The target is a TIR domain from Firmicutes bacterium CAG:582, a member of a domain family widely found in immune signalling proteins. The binder is a nanobody, which reaches its target mainly through three loops, CDR1, CDR2 and CDR3. All structures and binding effects described here are computed predictions, not laboratory measurements.

Target sequence: MKERYVIEFYNHTKKDFDDVWNIEHDYLEPETISSVEQVMIWDRKNRDIHIFVRDAIFDCVVGEMTLLPLTDKQFTDFMKNELSDTELNYKSLESYEDNNTYNLLISAVAVDKKYRDDKLVLSYLLKGINKKINDLMNRGIKFKNMCAEGQTLDGQKFIKNFLNLKEKCITKEGYKLYSFDDEKDFFKWYKKFPVYIEEYDRRKS

Starting nanobody: QVQLVESGGGLVQVGGSLRLSCVVSGSLFFLFVVGWYRQAPGKRREMVADINMFGTTDYAGSVKGRFTISRDNAKKTSYLQMNNVKPEDTGVYYCRLTLFTDYWGQGTQVTVSS

In silico complex, binder last:
């Protein structure tokens, strides 16, 4: 039996990015949404940043997560509200290099409103982020912290409940900035993740 | 689809202990934030404790240090251990599961007697 939902890490099409752009407009303020052209430029620079969930029946992307590697300076600037993900271009977006250490910015997380009660879409996104981070670490990539900006109540709930990040400050627009306190919190989060996802895969029906 | 059954309520003396259980049917229990809420007669339902999929907990100030929330994902169960109970802990205790939609149990009565 073919799975209805598919996690996709690579080979994203323009239509896939159009689907994502539409989903983001249901969740994010328009001025904070990167253009389809911009996110496709990001995808060409670093193929390891976009995670999509496709509804294979309707052939559309219905959930997404975008993970941007940050240097320590970029992380610090983001947490001071002095850097926005929309300001990252082809040159300033990091590519992953073995044995280098990065911080992760979760620049977007969204599930199509029609699919929010479908727990499978969320579970596939969480499985996808775990698999991506695990694969990168197996390549020799190192991580020390994670950050995100919660613009909406639902985004803030996702960040708190599924990324386990802590609120650090509020921007003048009223957006909340989140991170771990330190690297120990990152590894606590990471270590618990695969056990729960594997148990789900065995028990879904 | 998702059903919650609380148990373990009853009469307990001031200073005593009681353990509440919330057993959940349905798939994907591990994704939910599990919460315990309580409602005293004539009062609003208030948060007591919650626990996310990573085991991170939050407590109301009035119960911190006395109550402990936990979860067992294999058994699809959450527990609320109530220690050193006080008369103000009297009320109906509800299990809440939340993801995008909230699911509530029927509640279990806790009565603290002096």
């Amino acid at each position: 039996m073919k799975e209805r939902y598919v996690i996709e890490f690579y080979n994203h099409t323009k239509k896939d990015f159009d689907d994502v752009w539409n989903i983001e407009h249901d969740y994010l303020e328009p001025e904070t949404i990167s253009s389809v052209e911009q996110v496709m430029i990001w995808d060409r620079k670093n193929r390891d940043i976009h995670i999509f969930v496709r509804d294979a029946i309707f052939d559309c992307v219905v959930g997404e997560m975008t993970l941007l590697p940050l240097t320590d300076k970029q992380f610090t600037d983001f947490m001071k509200n002095e850097l926005s993900d929309t300001e990252l271009n082809y040159k300033s977006l990091e590519s992953y290099e073995d044995n280098n250490t990065y911080n992760l910015l979760i620049s977007a997380v969204a599930v199509d409103k029609k699919y929010r009660d479908d727990k499978l879409v969320l579970s596939y996104l969480l499985k996808g982020i775990n698999k991506k981070i695990n694969d990168l670490m197996n390549r020799g990539i190192k991580f020390k912290n994670m950050c995100a900006e919660g613009q909406t109540l639902d985004g803030q709930k996702f960040i708190k409940n599924f990324l386990n990040l802590k609120e650090k400050c509020i921007t003048k627009e009223g957006y909340k900035l989140y991170s771990f306190d330190d690297e120990k919190d990152f590894f606590k989060w990471y270590k618990k993740f695969p056990v729960y996802i594997e148990e789900y895969d065995r028990r879904k029906s | 689809q998702v059903q919650l059954v609380e148990s373990g309520g009853g009469l307990v003396q001031v200073g005593g202990s009681l353990r509440l259980s919330c057993v959940v049917s349905g798939s994907l229990f591990f994704l939910f934030v599990v919460g315990w809420y309580r409602q005293a007669p004539g009062k609003r339902r208030e948060m007591v404790a919650d626990i996310n999929m990573f085991g991170t907990t939050d407590y109301a100030g009035s119960v911190k240090g006395r109550f402990t929330i936990s979860r067992d994902n294999a058994k699809k169960t959450s527990y609320l251990q109530m220690n050193n109970v006080k008369p103000e802990d009297t009320g109906v205790y509800y299990c809440r599961l939340t993801l995008f939609t909230d699911y509530w149990g029927q509640g279990t009565q806790v009565t603290v007697s002096s």

Residues are numbered sequentially along each chain as shown, not by an antibody scheme. The modelled site is mostly helical. Target residues Leu122, Phe162, Trp189, Phe193, Tyr196 and Tyr200 give it a greasy, aromatic character, Lys119 and Lys192 add positive charge, and Arg116, Asp117 and Asn164 contribute polar loop positions. In the starting model, CDR1 and CDR2 cover much of the aromatic surface, while CDR3 reaches Lys119, Leu122 and the Arg116–Asp117 loop. Each step below changes the reference, meaning the best design so far, at two or three positions together, so credit or blame usually belongs to the combination.

Step 1 takes two neighbors in CDR3, Leu99→Gly + Phe100→Tyr. The pair is predicted to impair binding severely. In the reference, Leu99 lies against target residues Lys119, Leu122 and Phe162, and Phe100 against Arg116. The variant has no reliably modelled placement, so its new contacts cannot be read. Glycine has no side chain to offer Leu122 and Phe162, which may be part of the problem. The starting design remains the reference.

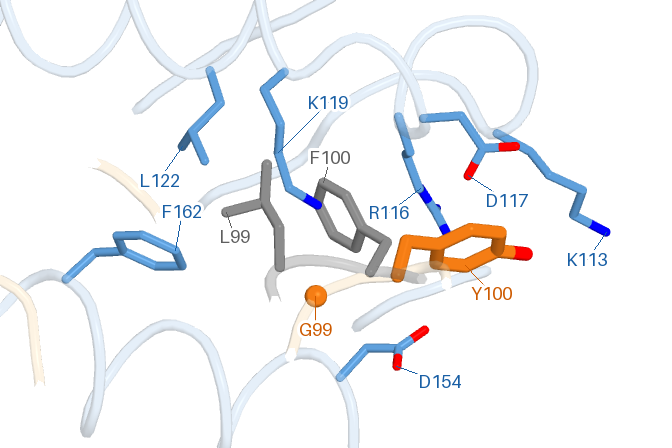
Phe100→Tyr and Leu99→Gly near target residues Arg116, Lys119, Leu122 and Phe162, with the old side chains gray, the new ones orange and the target's residues blue. Throughout, dashed lines are the polar contacts of just the one model drawn; the text counts only contacts that most of the models share.

Step 2 joins a CDR1 mutation to one in CDR2: Phe30→Tyr + Phe54→Leu. With both in place, the modelled interface improves. The contacts don't explain why. Tyr30 only grazes target residues Ser123 and Tyr196, where Phe30 sat against Tyr196 and Tyr200. Leu54 keeps Phe162, Asn164 and Phe193 but gives up Trp189, Lys192 and a backbone hydrogen bond to Lys192. Elsewhere, Met53 loses Tyr196 and Thr101 its hydrogen bond to Asp117. Tyr30 and Leu54 are carried forward.

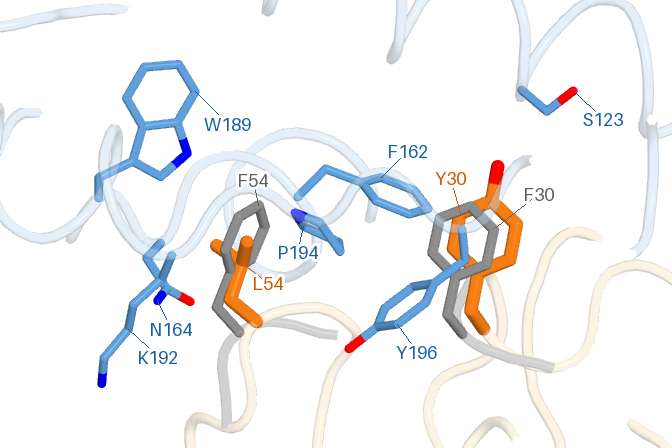
Phe54→Leu and Phe30→Tyr near target residues Ser123, Phe162, Trp189, Lys192 and Tyr196.

Step 3 trims side chains in two loops, with Leu28→Ala in CDR1 + Leu99→Ser in CDR3. The result is computed to be strongly unfavorable. Leu28 had rested on target residues Lys119, Leu120 and Tyr200, and Leu99 on Lys119, Leu122 and Phe162. No dependable arrangement emerges for the variant. Both replacements offer less nonpolar surface, a plausible reason for the decline. The reference stands.

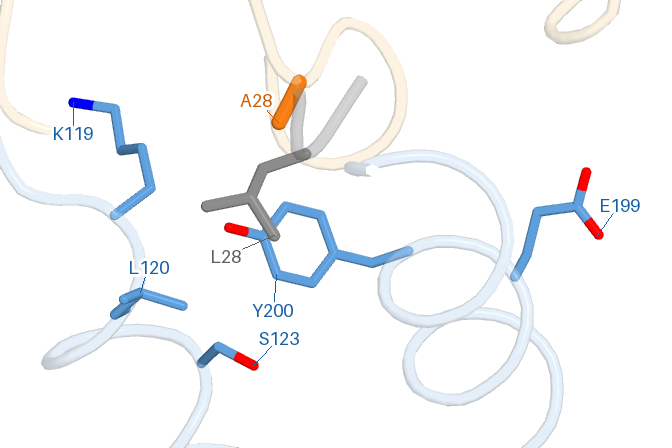
Leu28→Ala near target residues Lys119, Leu120 and Tyr200.

Step 4 tests Leu54→Pro in CDR2 + Phe100→Leu in CDR3. The modelled interface deteriorates. Pro54 still meets target residues Phe162 and Asn164 but exchanges Phe193 for Trp189. Leu100 holds Arg116 and adds Asp117, and Tyr30 gains a hydrogen bond to Ser123. Against that, the Asn52 side chain loses its hydrogen bond to the backbone of Asn161. That lost polar contact may matter, though the balance of contacts is not decisive. Neither mutation is kept.

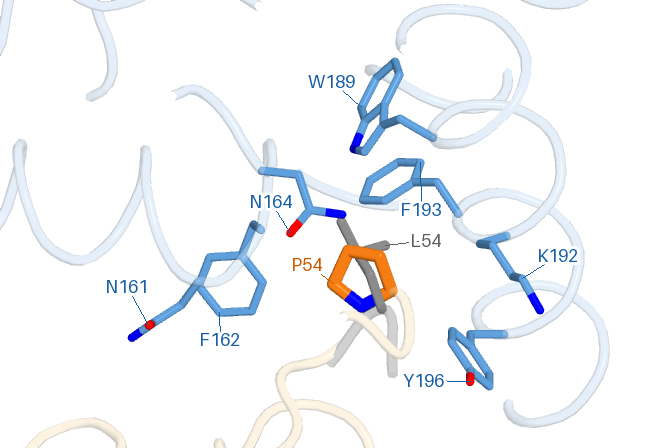
Leu54→Pro near target residues Phe162, Asn164, Trp189 and Phe193.

Step 5 changes both ends of the CDR1 contact stretch, Leu28→Arg + Val33→Phe. Together they are predicted to impair binding by a large margin. Leu28 lies along target residues Lys119, Leu120 and Tyr200, while Val33 sits against Asn161. The model finds no trustworthy position for the variant. Arg28 would bring positive charge toward Lys119, so repulsion is a likely contributor. The reference is unchanged.

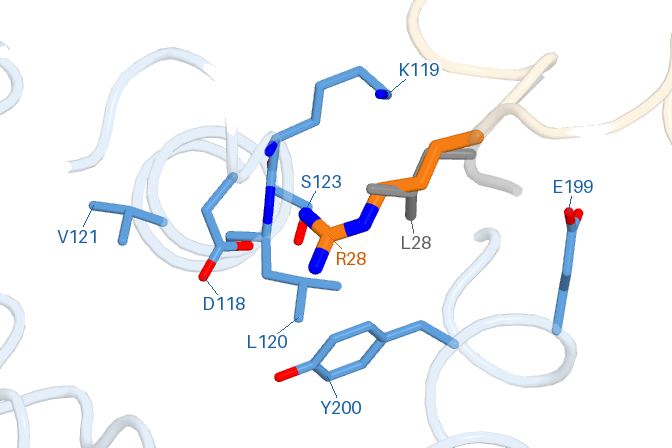
Leu28→Arg, laid onto the earlier design's pose, near target residues Lys119, Leu120 and Tyr200.

Step 6 stays in CDR1 with Phe29→His + Tyr30→Leu. This combination is computed to be highly unfavorable. The old contacts give little warning: Phe29 has no steady partner on the target, and Tyr30 makes only light contact with Ser123 and Tyr196. The variant's own placement is too uncertain to interpret, so the cause stays open. Both mutations are dropped.

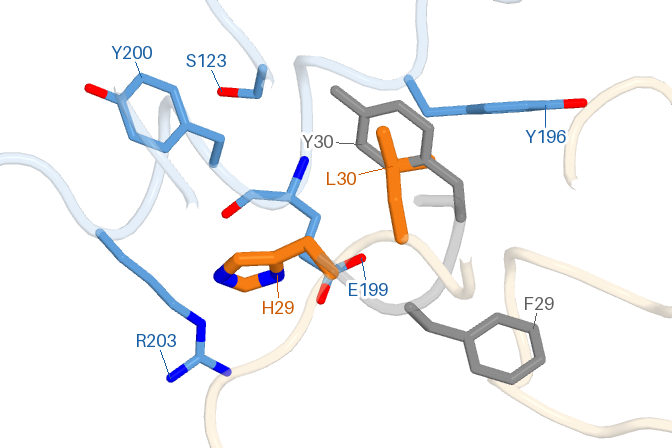
Tyr30→Leu and Phe29→His, laid onto the earlier design's pose, near target residues Ser123, Tyr196 and Tyr200.

Step 7 touches all three loops: Leu28→Phe in CDR1, Gly55→Glu in CDR2 and Leu99→Met in CDR3. The trio is predicted to improve binding. Phe28 retains all three of its predecessor's target partners, Lys119, Leu120 and Tyr200. Met99 keeps Lys119 and Leu122 but leaves Phe162. The clearest gain is at position 55, where glycine had no steady contact and Glu55 now hydrogen-bonds to Tyr196 and lies against it. That new polar contact may help, though the three effects cannot be separated. All three mutations join the reference.

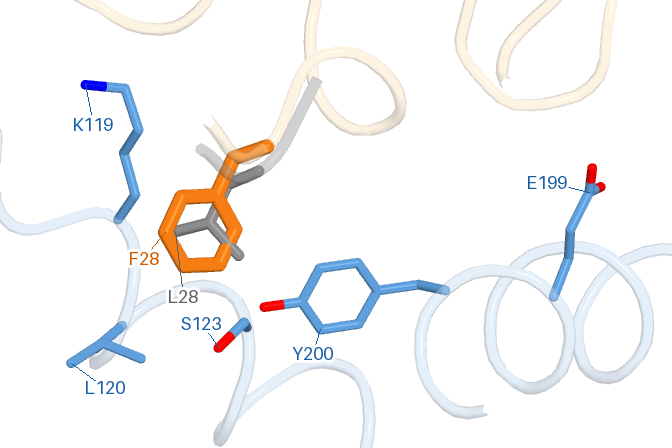
Leu28→Phe near target residues Lys119, Leu120 and Tyr200.

Step 8 places two basic residues in CDR1, Tyr30→Lys + Phe32→Arg. The modelled interface deteriorates sharply. In the reference, Tyr30 rests on target residue Tyr200 and Phe32 on Lys119. No pose of the variant can be relied on. Arg32 would put like charge beside Lys119, and that may weaken the fit. Tyr30 and Phe32 stay.

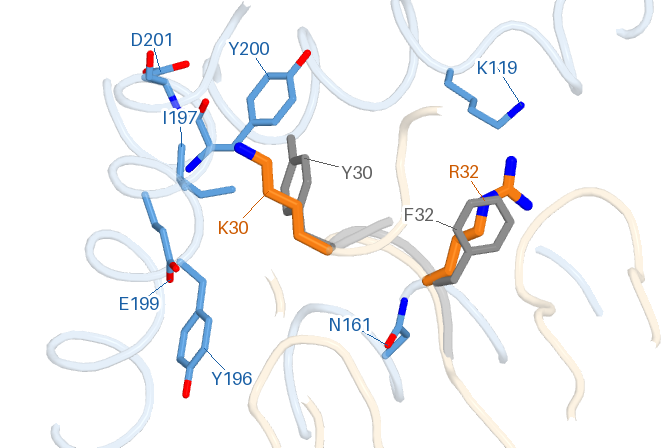
Tyr30→Lys and Phe32→Arg, laid onto the earlier design's pose, near target residues Lys119, Tyr196 and Tyr200.

Step 9 returns two CDR2 positions to their starting residues, Leu54→Phe + Glu55→Gly. The reversal is computed to be unfavorable. Phe54 regains target residues Phe162 and Trp189 and a backbone hydrogen bond to Lys192, but loses Tyr196. Gly55 gives up Glu55's contacts with Tyr196. Tyr30 now reaches Tyr196, and Asp58 forms a salt bridge with Lys160, yet Leu31, Asn52 and Met53 all lose hydrogen bonds to Asn161. The lost polar contacts plausibly outweigh the added aromatic ones. Leu54 and Glu55 remain.

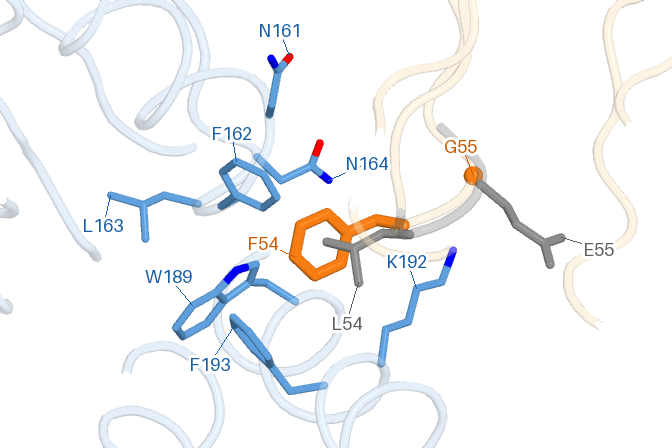
Leu54→Phe and Glu55→Gly near target residues Asn161, Phe162, Trp189 and Lys192.

Step 10 combines Ser27→Thr, at the edge of CDR1, with Phe100→Pro in CDR3. The pair is predicted to impair binding greatly. Ser27 has no steady target contact, whereas Phe100 sits against Arg116 and Asp154. The variant cannot be placed with confidence. Proline lacks the aromatic ring that Phe100 presents, a possible reason for the loss. The reference holds.

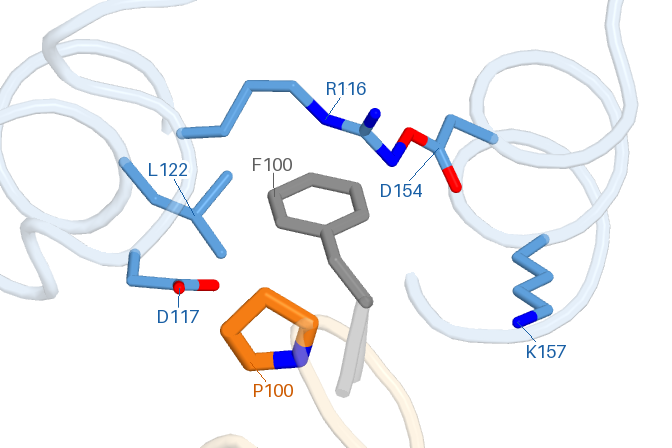
Phe100→Pro, laid onto the earlier design's pose, near target residues Arg116, Asp154 and Lys157.

Step 11 adds nonpolar aromatic residues through Tyr30→Phe in CDR1 + Met99→Phe in CDR3. The modelled interface deteriorates, even though contacts are gained. Phe30 meets target residues Tyr196 and Tyr200, where Tyr30 met only Tyr200. Phe99 keeps Leu122, leaves Lys119, and picks up Lys157, Phe158 and Phe162. Phe28 also reaches Asp118, and Phe100 reaches Lys119. Nothing in these contacts accounts for the decline. Tyr30 and Met99 are retained.

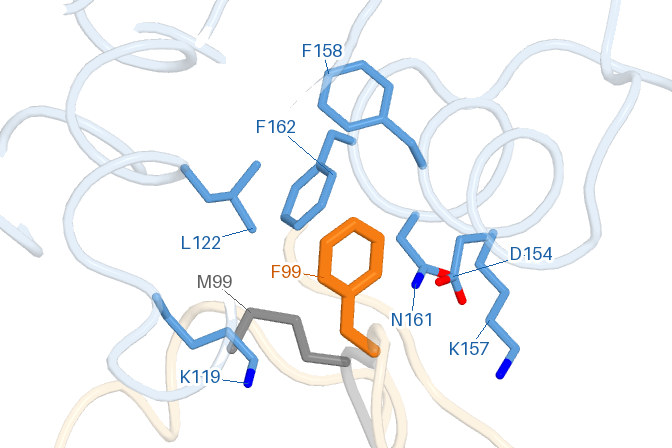
Met99→Phe near target residues Lys119, Leu122, Lys157, Phe158 and Phe162.

Step 12 examines Val33→Asn in CDR1 + Tyr103→Gln in CDR3. Together they are computed to be very unfavorable. Val33 lies against target residue Asn161, and Tyr103 has only a marginal contact with Lys119. The variant yields no pose worth interpreting. Both changes replace a largely nonpolar side chain with a polar one, which may cost favorable burial. The reference is kept.

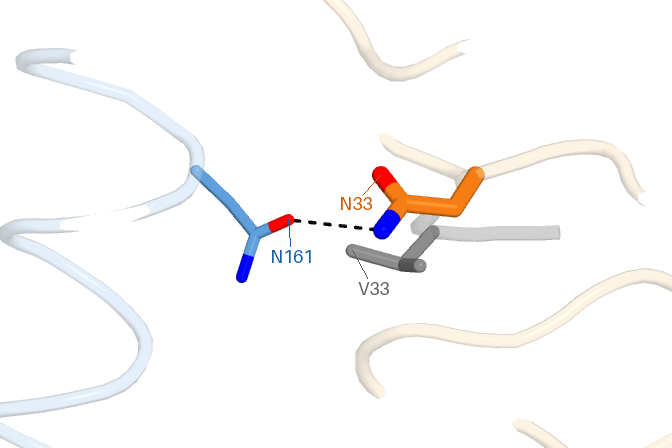
Val33→Asn near target residue Asn161.

Step 13 alters two polar residues, Asn52→Glu in CDR2 + Thr101→Asn in CDR3. Binding is predicted to be heavily impaired. The Asn52 side chain hydrogen-bonds to the backbones of target residues Lys160 and Asn161 and to Asn164, while Thr101 hydrogen-bonds to Asp117. With the variant's placement unresolved, the fate of these bonds is unknown. Glu52 swaps a neutral amide for a negative charge, so it may not satisfy the same partners. Asn52 and Thr101 stay.

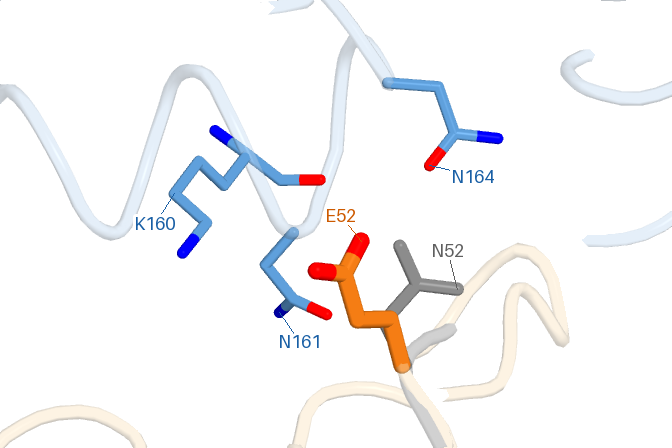
Asn52→Glu, laid onto the earlier design's pose, near target residues Lys160, Asn161 and Asn164.

Step 14 explores Asn52→Leu in CDR2 + Met99→Tyr in CDR3. The outcome is computed to be unfavorable. Leu52 still touches target residue Asn161, but the hydrogen bonds made by Asn52 are gone, as expected for a nonpolar side chain. Tyr99 holds Lys119 and Leu122 and adds Asp117. Tyr30 and Met53 gain backbone hydrogen bonds to Tyr196, while Leu31 and Met53 lose theirs to Asn161. The missing Asn52 bonds are a reasonable explanation, not a proven one. The reference is unaltered.

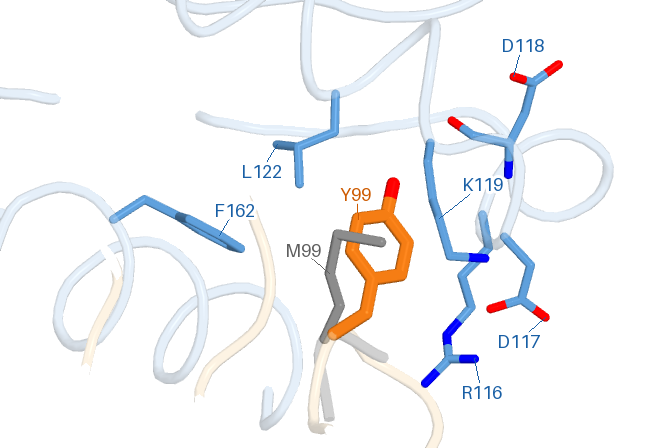
Met99→Tyr near target residues Asp117, Lys119 and Leu122.

Step 15 makes three CDR1 mutations, Phe28→Val + Tyr30→Asn + Leu31→Val. The modelled interface suffers a large deterioration. Phe28 covers target residues Lys119, Leu120 and Tyr200, Tyr30 meets Tyr200, and Leu31 touches Phe162 while its backbone hydrogen-bonds to Asn161. The variant adopts no dependable pose. Two aromatic rings disappear, which may weaken the match to Tyr200. None of the three is adopted.

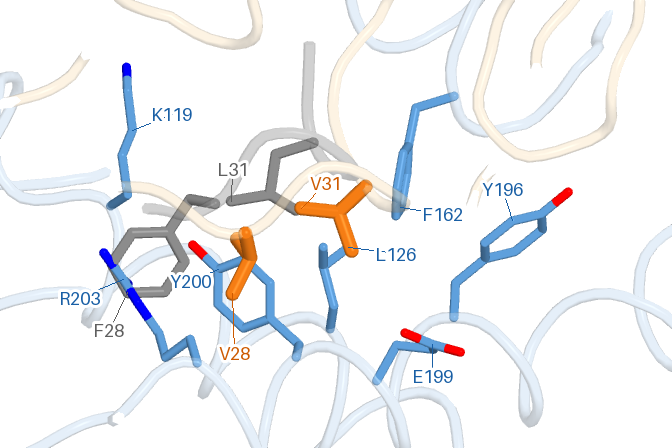
Leu31→Val and Phe28→Val near target residues Lys119, Phe162 and Tyr200.

Step 16 pairs Tyr30→Asp in CDR1 with Leu54→Val in CDR2. The change is predicted to impair binding substantially. Tyr30 sits against target residue Tyr200, and Leu54 spans Asn164, Lys192, Phe193 and Tyr196. Again the modelled placement is unreliable. Asp30 replaces an aromatic ring with a charge, likely a poor exchange beside Tyr200. The reference persists.

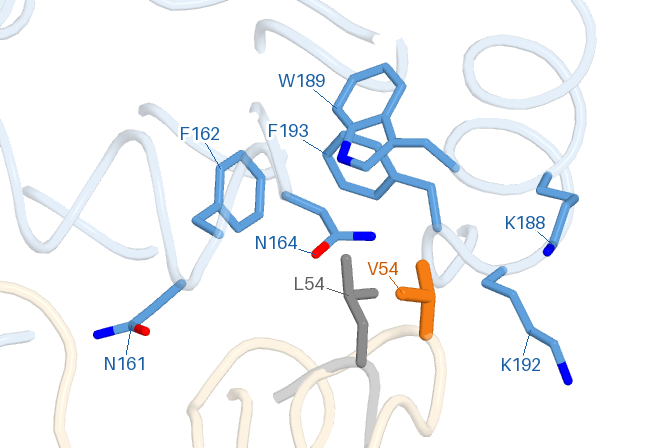
Leu54→Val near target residues Phe162, Asn164, Lys192 and Phe193.

Step 17 draws on all three loops: Leu31→Lys, Asn52→Ser and Phe100→Trp. The set is computed to be markedly unfavorable. It disturbs Leu31 against target residue Phe162, Asn52's hydrogen bonds around Lys160, Asn161 and Asn164, and Phe100 beside Arg116 and Asp154. The variant's contacts cannot be assigned. Lys31 would bring charge to a nonpolar contact, one possible cause among three. All three original residues stay.

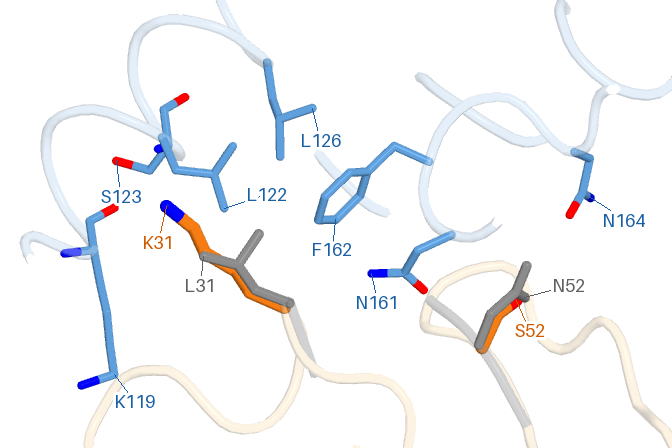
Leu31→Lys and Asn52→Ser, laid onto the earlier design's pose, near target residues Asn161, Phe162 and Asn164.

Step 18 sets Val33→Leu in CDR1 beside Thr98→Ser in CDR3. The modelled interface improves. Leu33 keeps target residue Asn161, adds Lys160, and gains a backbone hydrogen bond to Asn161. Ser98 has only slight contact with Lys157 and Asn161. Around them, Asp50 and Asp58 form salt bridges with Lys160, and Met53 gains a backbone-to-backbone hydrogen bond with Asn161. The opposite charges offer a plausible reason for the gain, although the Asp58 bridge also appeared in step 9 without rescuing that variant. Leu33 and Ser98 enter the reference.

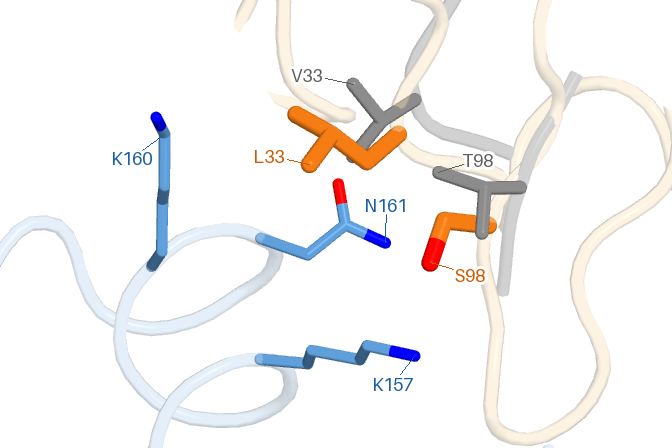
Val33→Leu and Thr98→Ser near target residues Lys157, Lys160 and Asn161.

The overall best design is the one from step 18, predicted to be far better than the start. It carries Phe28, Tyr30, Leu33, Leu54, Glu55, Ser98 and Met99.

Final nanobody: QVQLVESGGGLVQVGGSLRLSCVVSGSFFYLFLVGWYRQAPGKRREMVADINMLETTDYAGSVKGRFTISRDNAKKTSYLQMNNVKPEDTGVYYCRLSMFTDYWGQGTQVTVSS

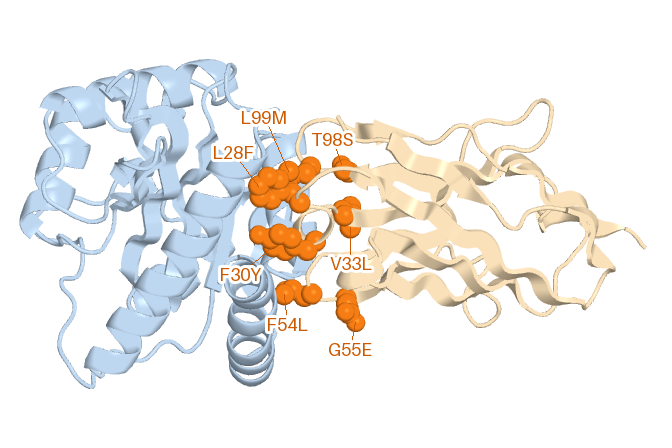
The whole final complex, with the target pale blue, the binder pale orange, and the side chains that differ from the start shown as orange spheres.

What does this target want from a binder? The predictions favor a nonpolar CDR1 with aromatic residues at key points: Phe28 over Lys119, Leu120 and Tyr200, Tyr30 beside Tyr200, Leu31 on Phe162, Phe32 on Lys119, and Leu33 along Lys160 and Asn161. Every variant that put a charged residue in this loop did much worse, though always with a partner mutation.

In CDR2, they favor Asn52 for its hydrogen bonds; glutamate, leucine and serine there all came in losing combinations. Leu54 suits the surface formed by Asn164, Lys192, Phe193 and Tyr196, and appears in better company than phenylalanine, proline or valine. Glu55 can engage Tyr196, while Asp50 and Asp58 can pair with Lys160.

In CDR3, a flexible, nonpolar Met99 fits Lys119 and Leu122, whereas glycine, serine, phenylalanine and tyrosine all appeared in losing variants. Phe100 is best left alone, since tyrosine, leucine, proline and tryptophan fared no better in their combinations, and Thr101 is worth keeping for Asp117. Above all, avoid positive charge near Lys119 and don't judge a design by contact gains alone: step 11 gained several and still lost ground. Because mutations were always tested together, these preferences are guides for single-mutation tests, not settled rules.